# Designing a minibinder against a HicA family toxin

The surface this binder covers is a small sheet, the loops at its edges and the side of a neighbouring helix. It offers histidines, patches of hydrophobic side chains, exposed backbone and a positively charged rim. It belongs to a type II toxin-antitoxin system HicA family toxin from Hyphomicrobiales, and the binder is a 94-residue miniprotein.

Target sequence, possibly one domain of the protein: MPPRDFDLDIQAIRRRLEREGWRIRPSKGPHDIDTMPGRPHVAVPRGRGSLPPGTARSIARNAGWLDGSEEP

Starting binder: QDYIPIQVDFTFKKKVPDEGKKKIAEELARDELGEKNISFDWAFDEKEKLVVLVIILPGKYPNDYYQLGSVDLLEDKKGNLKLIFFIPILINLQ

Co-folded model of the target and the binder:
């Protein structure tokens, strides 16, 4: 299995989204909602730590970070 | 499995209460995805008058989930609510 091309760390994920121009909107639930015109919104957990790989993959998919090299 | 986001637009007549708008969006999302075990997070941007919703397949903890899609709720100048769904759909490769 090749290494993942996406972070599991919540703060690393948030920094990448911010660097790419996503706007962070607080929600009433446990996730912030990041938005980018023309893309699905992306729910990102608050706080620190690492996400389960499946959760991080769903974020990466909606953020457009999966380009086929991450798919088996 | 390939996913293609779709955009589905709905326009509602005036006088639909806010809770009714949310319920309609939730029912349409469940129907489109065929999944009953989903939850929704909502955010409101007061400055832009924008309501955004994400469609979540929840796990045991807030950090353990899978996002299935999202919805924008927009209000036009006449007060009509427009829902725009971005829902990934499996491409049927059969």
């Amino acid at each position: 299995m090749p290494p993942r091309d996406f972070d599991l760390d919540i703060q690393a994920i948030r920094r990448r989204l911010e660097r790419e121009g996503w706007r962070i909107r607080p929600s009433k639930g446990p996730h912030d909602i990041d938005t980018m015109p023309g893309r699905p919104h992306v729910a990102v957990p608050r706080g620190r730590g690492s996400l389960p790989p499946g959760t991080a993959r769903s974020i990466a998919r909606n953020a457009g970070w999966l380009d086929g090299s991450e798919e088996p | 499995q390939d996913y293609i986001p779709i955009q589905v637009d709905f326009t509602f007549k005036k006088k639909v209460p806010d809770e009714g708008k949310k319920k309609i969006a939730e029912e349409l999302a469940r129907d489109e995805l065929g999944e009953k075990n989903i939850s929704f997070d909502w955010a409101f941007d007061e400055k832009e008058k924008l309501v955004v919703l994400v469609i979540i397949l929840p796990g045991k903890y807030p950090n353990d989930y899978y996002q299935l899609g999202s919805v924008d709720l927009l209000e036009d100048k006449k007060g009509n609510l427009k829902l725009i769904f971005f829902i990934p759909i499996l491409i049927n490769l059969q």

All structures and binding effects here are predictions from computer-generated interfaces, not measurements. Each trial edits the running best and is compared with it. Edited residues are always the binder's, and the residues they touch are the target's.

Trial 1. D45T+E48V+D64N removes three acids. Asp45 and Glu48 form salt bridges with the target's Arg25, Glu48 also pairs with Arg23, and Asp64 rests on Pro52. The variant is predicted to bind more weakly. Its placement on the target is uncertain, but leaving the arginines without their acidic partners is a plausible cost.

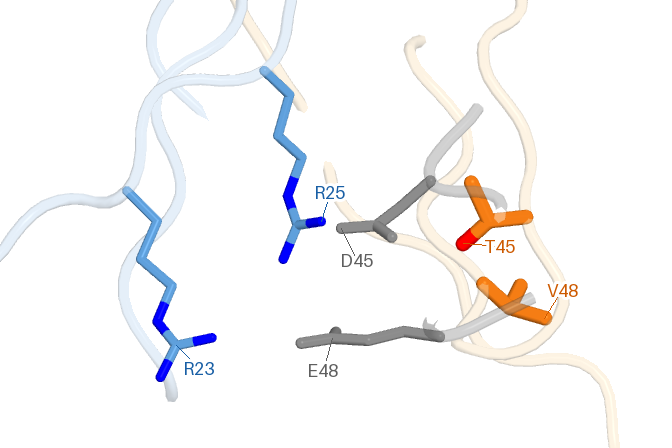
D45T and E48V, overlaid on the earlier pose near the target's Arg23 and Arg25, with old side chains gray, new ones orange and target residues blue. Only one of the repeated predictions is pictured each time, with dashes for its possible hydrogen bonds; a bond that most other predictions lack is treated as absent in the text.

Trial 2. A43V+Y65L+Y66Q+V71T alters the binder's second and fourth strands. Its Ala43 sits against Ser27 and Ile33, Tyr66 against Ser58, and Val71 grazes His41. Tyr65 lies against the target's His31, Ala43, Pro45 and Thr55, hydrogen bonding to the Ala43 backbone and, through its own backbone, to Thr55. This variant ranks worse. No reliable complex emerges, so the cause is unresolved.

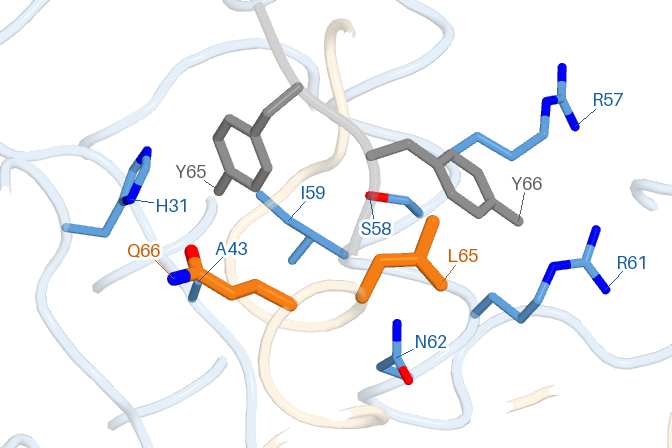
Y65L and Y66Q, overlaid on the earlier pose near the target's His31, Ala43 and Ser58.

Trial 3. D64M+Y65T+Q67T+S70N again edits Asp64 and Tyr65, along with Gln67, which hydrogen bonds to the target backbone at His41 and Ala43, and Ser70, which does so at His41. The set is expected to reduce affinity. The model cannot place it confidently, but threonine may be too short to reach the backbone as glutamine does.

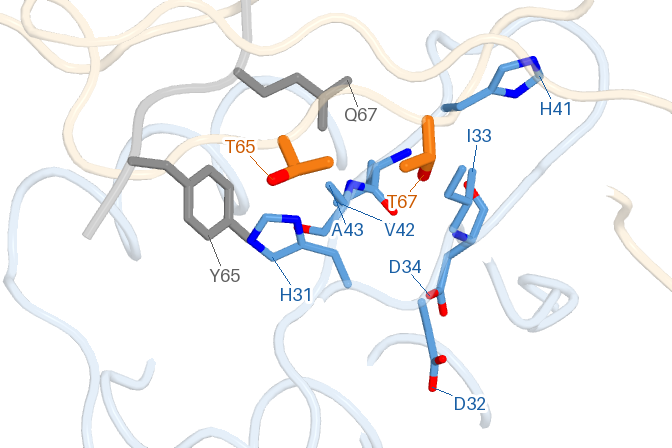
Y65T and Q67T, overlaid on the earlier pose near the target's His31, His41, Val42 and Ala43.

Trial 4. L53S+I87L changes two strand residues: Leu53 only brushes His41, and Ile87 has no lasting target contact. The pair is predicted to be advantageous and becomes the running best. Neither new residue adds a contact, but the binder's Val54 gains Val42 and Ser70 gains Pro40, while Val52 leaves Ile33. The effect may be indirect, through a small shift in the binder's sheet.

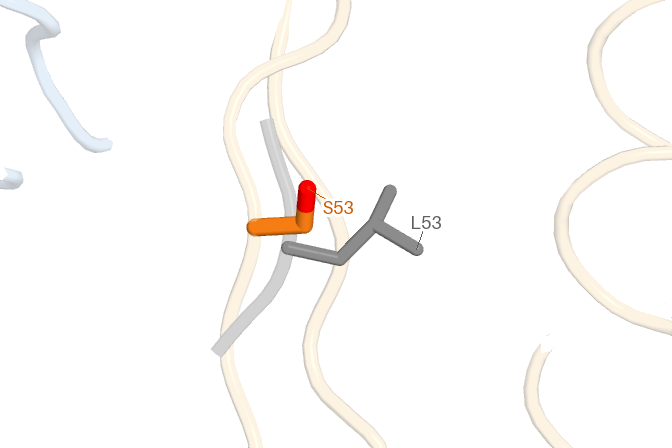
L53S, with no target residue close enough to draw.

Trial 5. Y3W+Y65N+S70N+D72T replaces Tyr65 and Ser70, together with Tyr3, which touches Pro40, Arg61 and Asn62, and Asp72, which hydrogen bonds to His41. The result is expected to be a much weaker binder. Its pose is unsettled, though changing Ser70 and Asp72 together may disrupt the polar hold on His41.

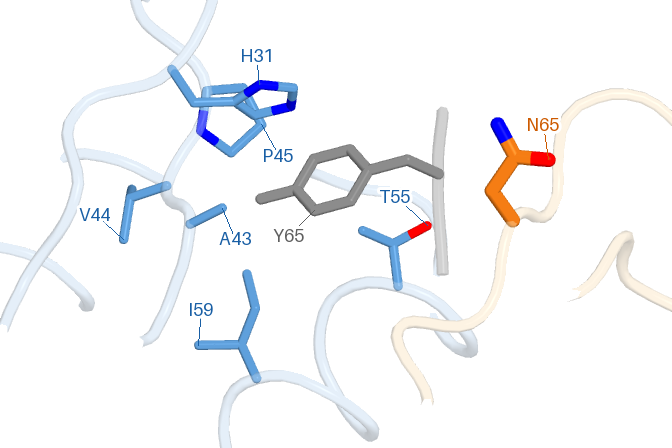
Y65N near the target's His31, Ala43, Pro45 and Thr55.

Trial 6. Y3K+Y65F+Q67M+F85S edits Tyr3 and Tyr65, the non-contacting Phe85, and Gln67, which now also meets Ser58 and Asn62 on the target helix. It ranks far worse, without a trustworthy pose. Methionine cannot repeat glutamine's hydrogen bonds to the target backbone, and Lys3 could be repelled by Arg61.

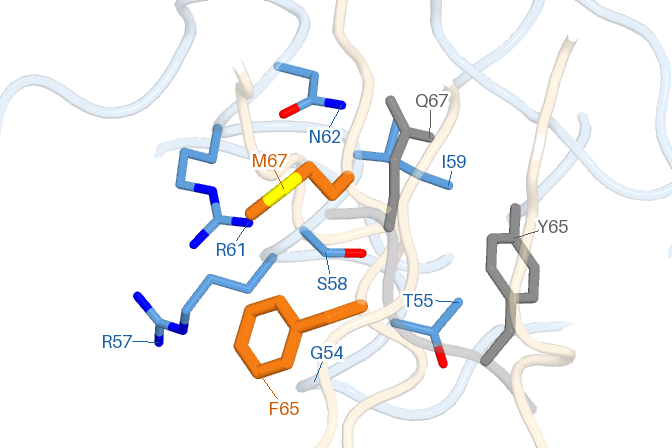
Y65F and Q67M, overlaid on the earlier pose near the target's Thr55, Ser58 and Asn62.

Trial 7. Y3I+D45Q+Y65H+L68E changes Tyr3 and Tyr65 again, plus Asp45, now bridging both Arg23 and Arg25, and Leu68, which skims Asn62. The combination is predicted to be severely damaging. No dependable structure is available, but neutral glutamine cannot form those salt bridges, which may contribute.

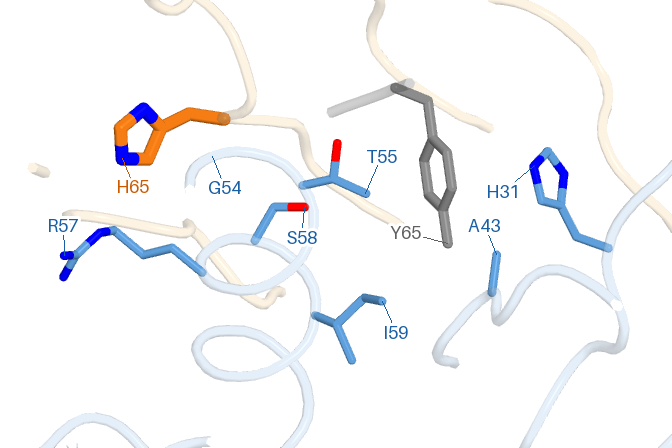
Y65H, overlaid on the earlier pose near the target's His31, Ala43 and Thr55.

Trial 8. D41S+D45W+V52N+Y65R replaces Asp41, which hydrogen bonds to His31, and Val52, which leans on His41, as well as Asp45 and Tyr65. This design is predicted to bind far more weakly, and its position is uncertain. Removing two acids and adding an arginine probably suits this basic surface poorly.

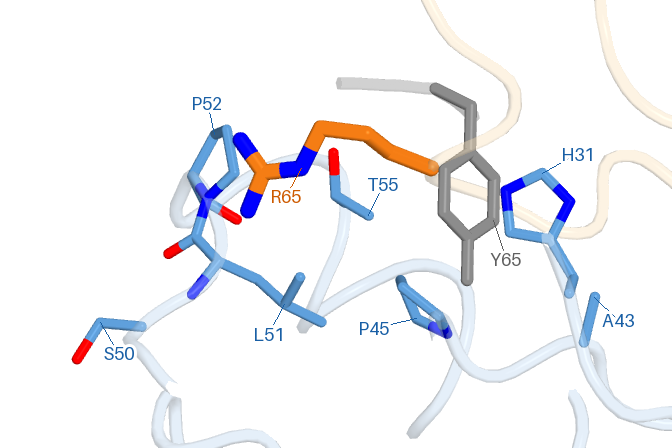
Y65R, overlaid on the earlier pose near the target's His31, Pro45 and Thr55.

Trial 9. D2N+V51F+N63D+D64E combines edits at two non-contacting positions, 2 and 51, with two in a loop, where Asn63 touches Pro45 and Leu51 and Asp64 touches Pro52. The set is expected to enhance affinity and is carried forward. Asp63 now rests on Pro52, with Glu64 only skimming it. Asp41 gains Gly29 and a hydrogen bond to the His31 backbone, while the binder's Pro62 releases Pro30 and His31. A firmer hold by Asp41 may help, but no single edit can be credited.

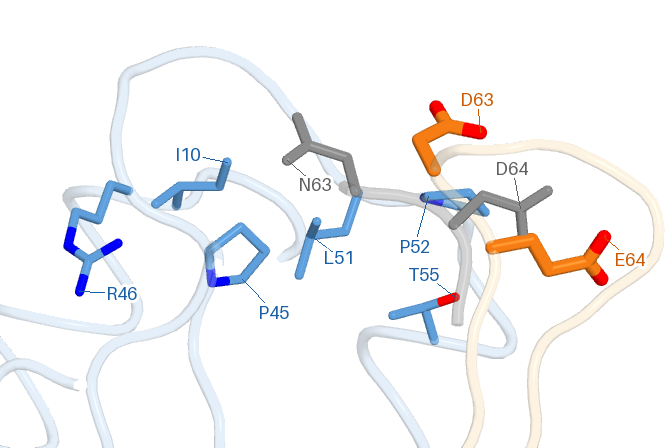
N63D and D64E near the target's Pro45, Leu51, Pro52 and Thr55.

Trial 10. A43E+Q67N lengthens the binder's Ala43, against Ser27 and Ile33, and shortens Gln67, which packs with the target's Val42, Ala43 and Ile59. The pair ranks worse. Glu43 adds hydrogen bonds to Ser27 and the Lys28 backbone, and Asn67 keeps its bond to the target's Ala43 but trades that packing for Ser58. Asp41 also loses its recent gains. The new polar contacts apparently fail to cover the losses.

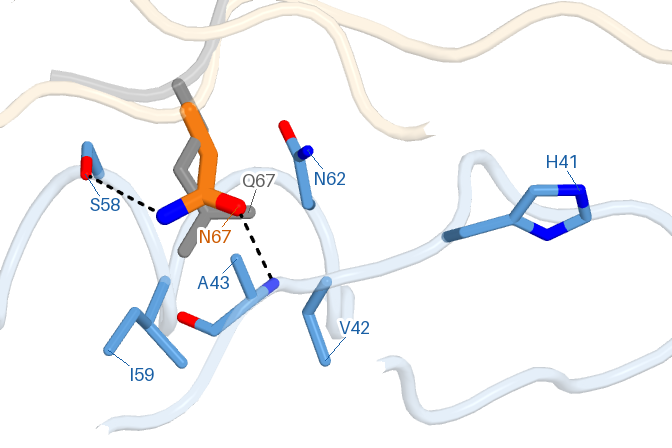
Q67N near the target's Val42, Ala43, Ser58 and Ile59.

Trial 11. E19A+D41L+Y65F+F86Y alters the non-contacting Glu19, Asp41 at Gly29 and His31, Tyr65 at His31, Pro45 and Thr55, and Phe86 on Pro40. The variant is expected to be a far weaker binder. Leu41 still touches His31 but makes no hydrogen bonds, Phe65 keeps its packing but loses the bond to the target's Ala43, and Tyr86 adds Arg39. Losing the polar hold of Asp41 is a likely contributor.

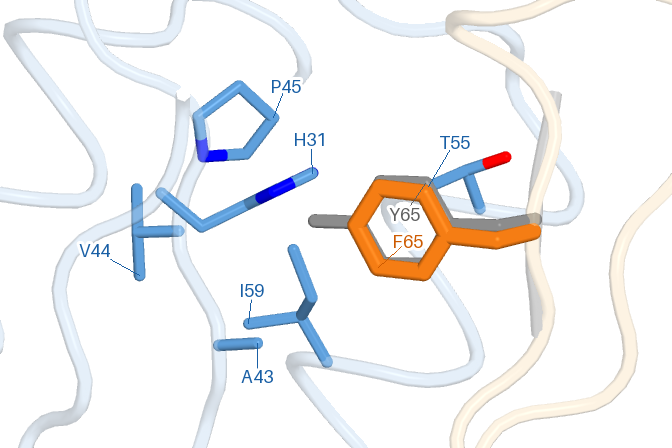
Y65F near the target's His31, Ala43, Pro45 and Thr55.

Trial 12. D41E+E64D+Y65R+Q67H changes Asp41 at His31, Glu64 at the fringe of Pro52, and Tyr65 and Gln67, both hydrogen bonded to the target's Ala43 backbone. Together they are predicted to be highly damaging, and no clear binding mode appears. Glu41 keeps the charge, so its extra length could matter, but the other edits are equally plausible causes.

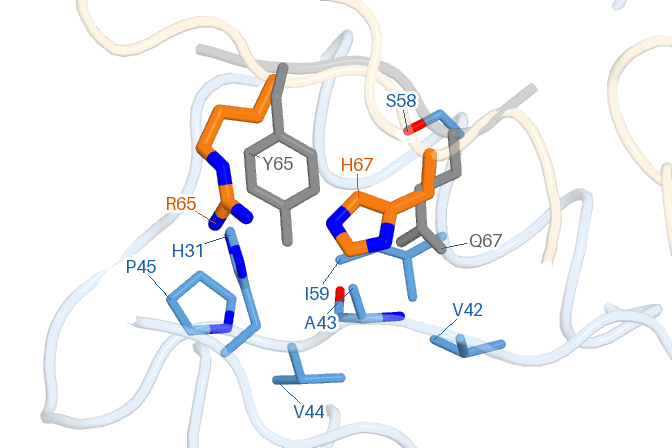
Q67H and Y65R, overlaid on the earlier pose near the target's His31, Ala43 and Ile59.

Trial 13. E19R+D45E+V54L+S70A edits Glu19, Asp45 at the arginine pair, Ser70 at Pro40 and His41, and Val54, which nestles against the target's Ile33, His41, Val42 and Ala43. The design ranks much worse. With its pose in doubt, one can only infer that leucine crowds a close fit or that alanine's missing hydroxyl matters.

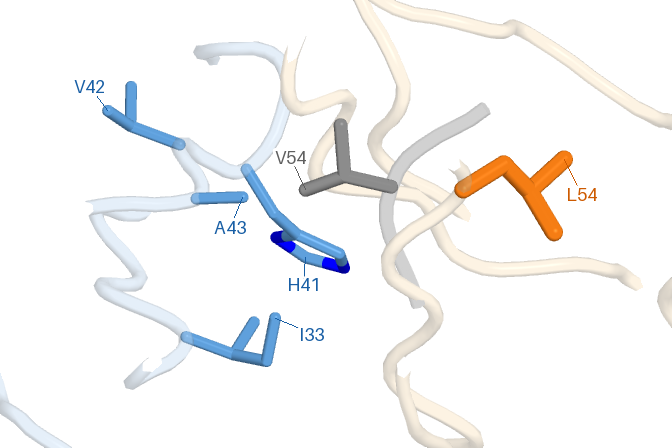
V54L, overlaid on the earlier pose near the target's Ile33, His41, Val42 and Ala43.

Trial 14. Q1E+D41F+D45A+K47H replaces Gln1, on Arg61, Asp41 and Asp45, at His31 and the arginines, and Lys47, close to the like-charged Arg23. The set is expected to reduce affinity sharply. The complex is not reliably modelled, but any relief from removing the lysine seems outweighed, perhaps by losing both aspartates.

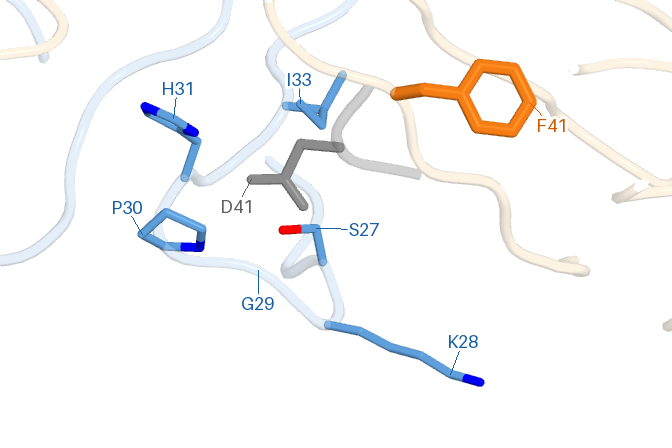
D41F, overlaid on the earlier pose near the target's Ser27, Gly29 and His31.

Trial 15. I56M+Y65E+K78D changes Ile56, which grazes the target's His31 and Ala43, Tyr65, packed against His31, Pro45 and Thr55, and the non-contacting Lys78. This variant is predicted to bind far more tightly and becomes the running best. Met56 packs against His31, and Glu65 hydrogen bonds to it while keeping the backbone bond to Thr55. Nearby, the binder's Asp41 gains Ser27 and Trp42 regains a backbone bond with Lys28, although some packing elsewhere is lost. His31 probably benefits from an acidic partner and a flexible hydrophobic neighbour, and the added negative charge may also help.

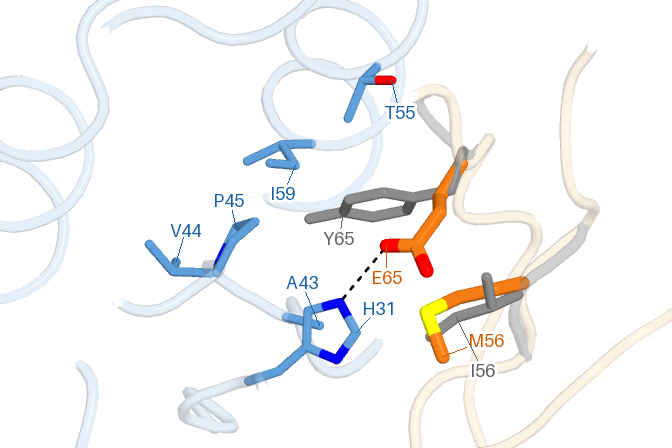
Y65E and I56M near the target's His31, Ala43, Pro45 and Thr55.

Trial 16. F44Y+V52P+S53Q+D63Y edits Phe44 and Ser53, which only brush Arg25 and His41 respectively, Val52, against Ile33, Thr35 and His41, and Asp63, on Pro52. The edits are predicted to be strongly damaging and leave no credible pose. Proline lacks a backbone NH and may distort the strand carrying Val54 and Met56.

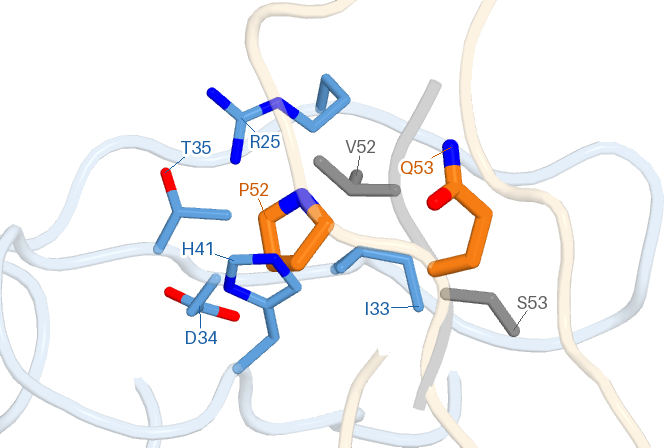
V52P and S53Q, overlaid on the earlier pose near the target's Ile33, Thr35 and His41.

Trial 17. Q67W+F86Y enlarges Gln67, between the target's Ala43 and Ile59, and Phe86, against Gly38, Arg39 and Pro40. The pair is predicted to bind much more weakly. Trp67 keeps the hydrogen bond to the target's Ala43 and adds Val42 and Thr55, but loses a backbone bond to Asn62. Tyr86 retains only Pro40. Either the bulky indole or the reduced loop contact could be responsible.

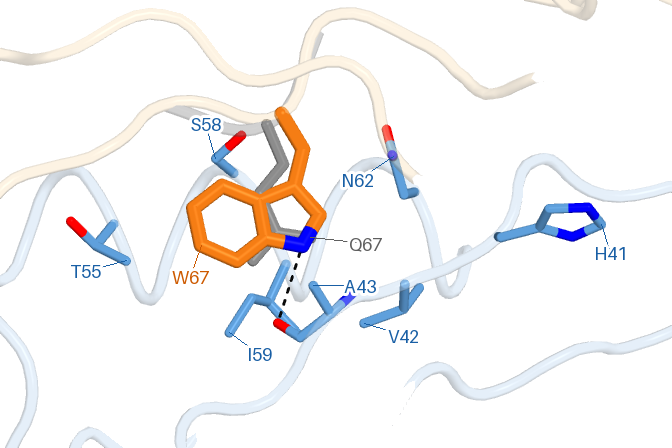
Q67W near the target's Val42, Ala43, Thr55 and Ile59.

Trial 18. V54D+Y66F+F86M changes Val54, on the target's His41, Val42 and Ala43, Tyr66, on Gly54, and Phe86, on the Pro40 loop. It ranks far worse, and the model finds no firm placement. Putting a charge into the largely nonpolar site of Val54 is a likely penalty, even on a basic target.

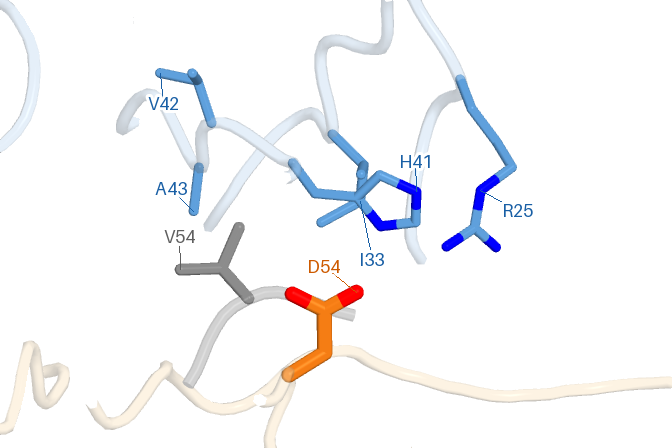
V54D, overlaid on the earlier pose near the target's Ile33, His41, Val42 and Ala43.

Trial 19. S53L+E64D+E65Y restores three starting residues. Ser53 skims His41, Glu64 rests on Pro52, and Glu65 hydrogen bonds to His31. The reversion is expected to be a much weaker binder. Tyr65 recovers its broad packing and Asp64 hydrogen bonds to Thr55, but the hydrogen bond from position 65 to His31 disappears and Asp41 leaves Ser27. As Met56 and Asp78 remain, this points to Glu65 as important, without isolating it.

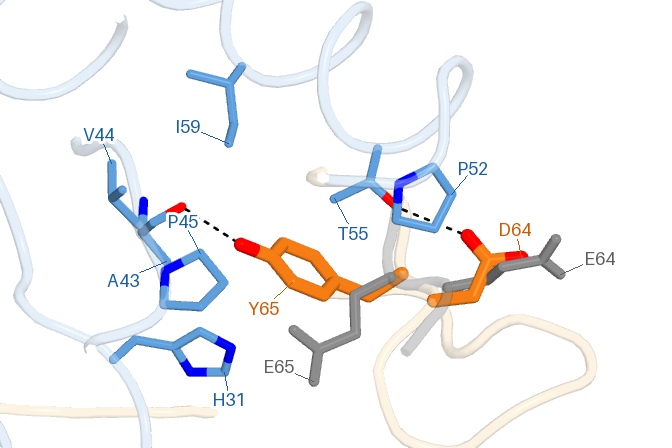
E65Y and E64D near the target's His31, Pro45, Pro52 and Thr55.

The overall best is the design from trial 15, which ranks far better than the start and has a confidently predicted interface. It carries D2N+V51F+L53S+I56M+N63D+D64E+Y65E+K78D+I87L.

Final binder: QNYIPIQVDFTFKKKVPDEGKKKIAEELARDELGEKNISFDWAFDEKEKLFVSVIMLPGKYPDEEYQLGSVDLLEDKDGNLKLIFFLPILINLQ

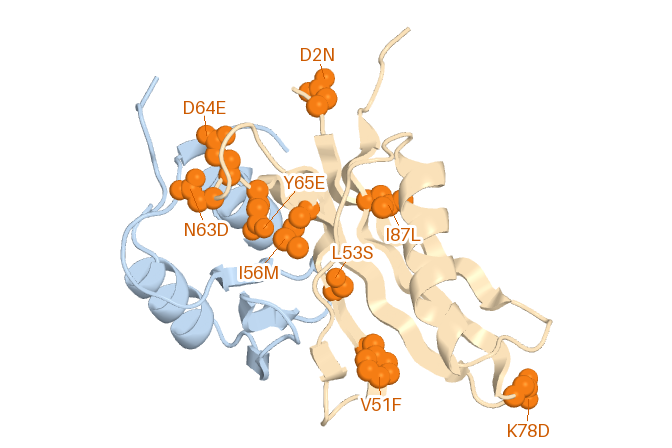
The final complex, with the target pale blue, the binder pale orange and side chains that differ from the start as orange spheres.

Because edits came in groups, these preferences are inferences. The predictions favor surrounding the target's His31 with acids at binder positions 41 and 65 and a methionine at 56. At 65, only the glutamate variant improved on tyrosine, despite its reduced packing. They also favor Asp45 facing Arg23 and Arg25, and Ser70 and Asp72 as polar partners for His41.

In the centre, the predictions favor compact nonpolar side chains at binder positions 43, 52 and 54, covering the target's sheet around Ile33 and His41. Glutamine at 67 has the reach to hydrogen bond to the target's Ala43 backbone while touching Ile59, and Phe86 covers the Pro40 loop. The changes to avoid are removing or lengthening the aspartates at 41 and 45, placing arginine at 65, putting proline into the central strand, adding bulk or charge at 54, and shortening or enlarging Gln67.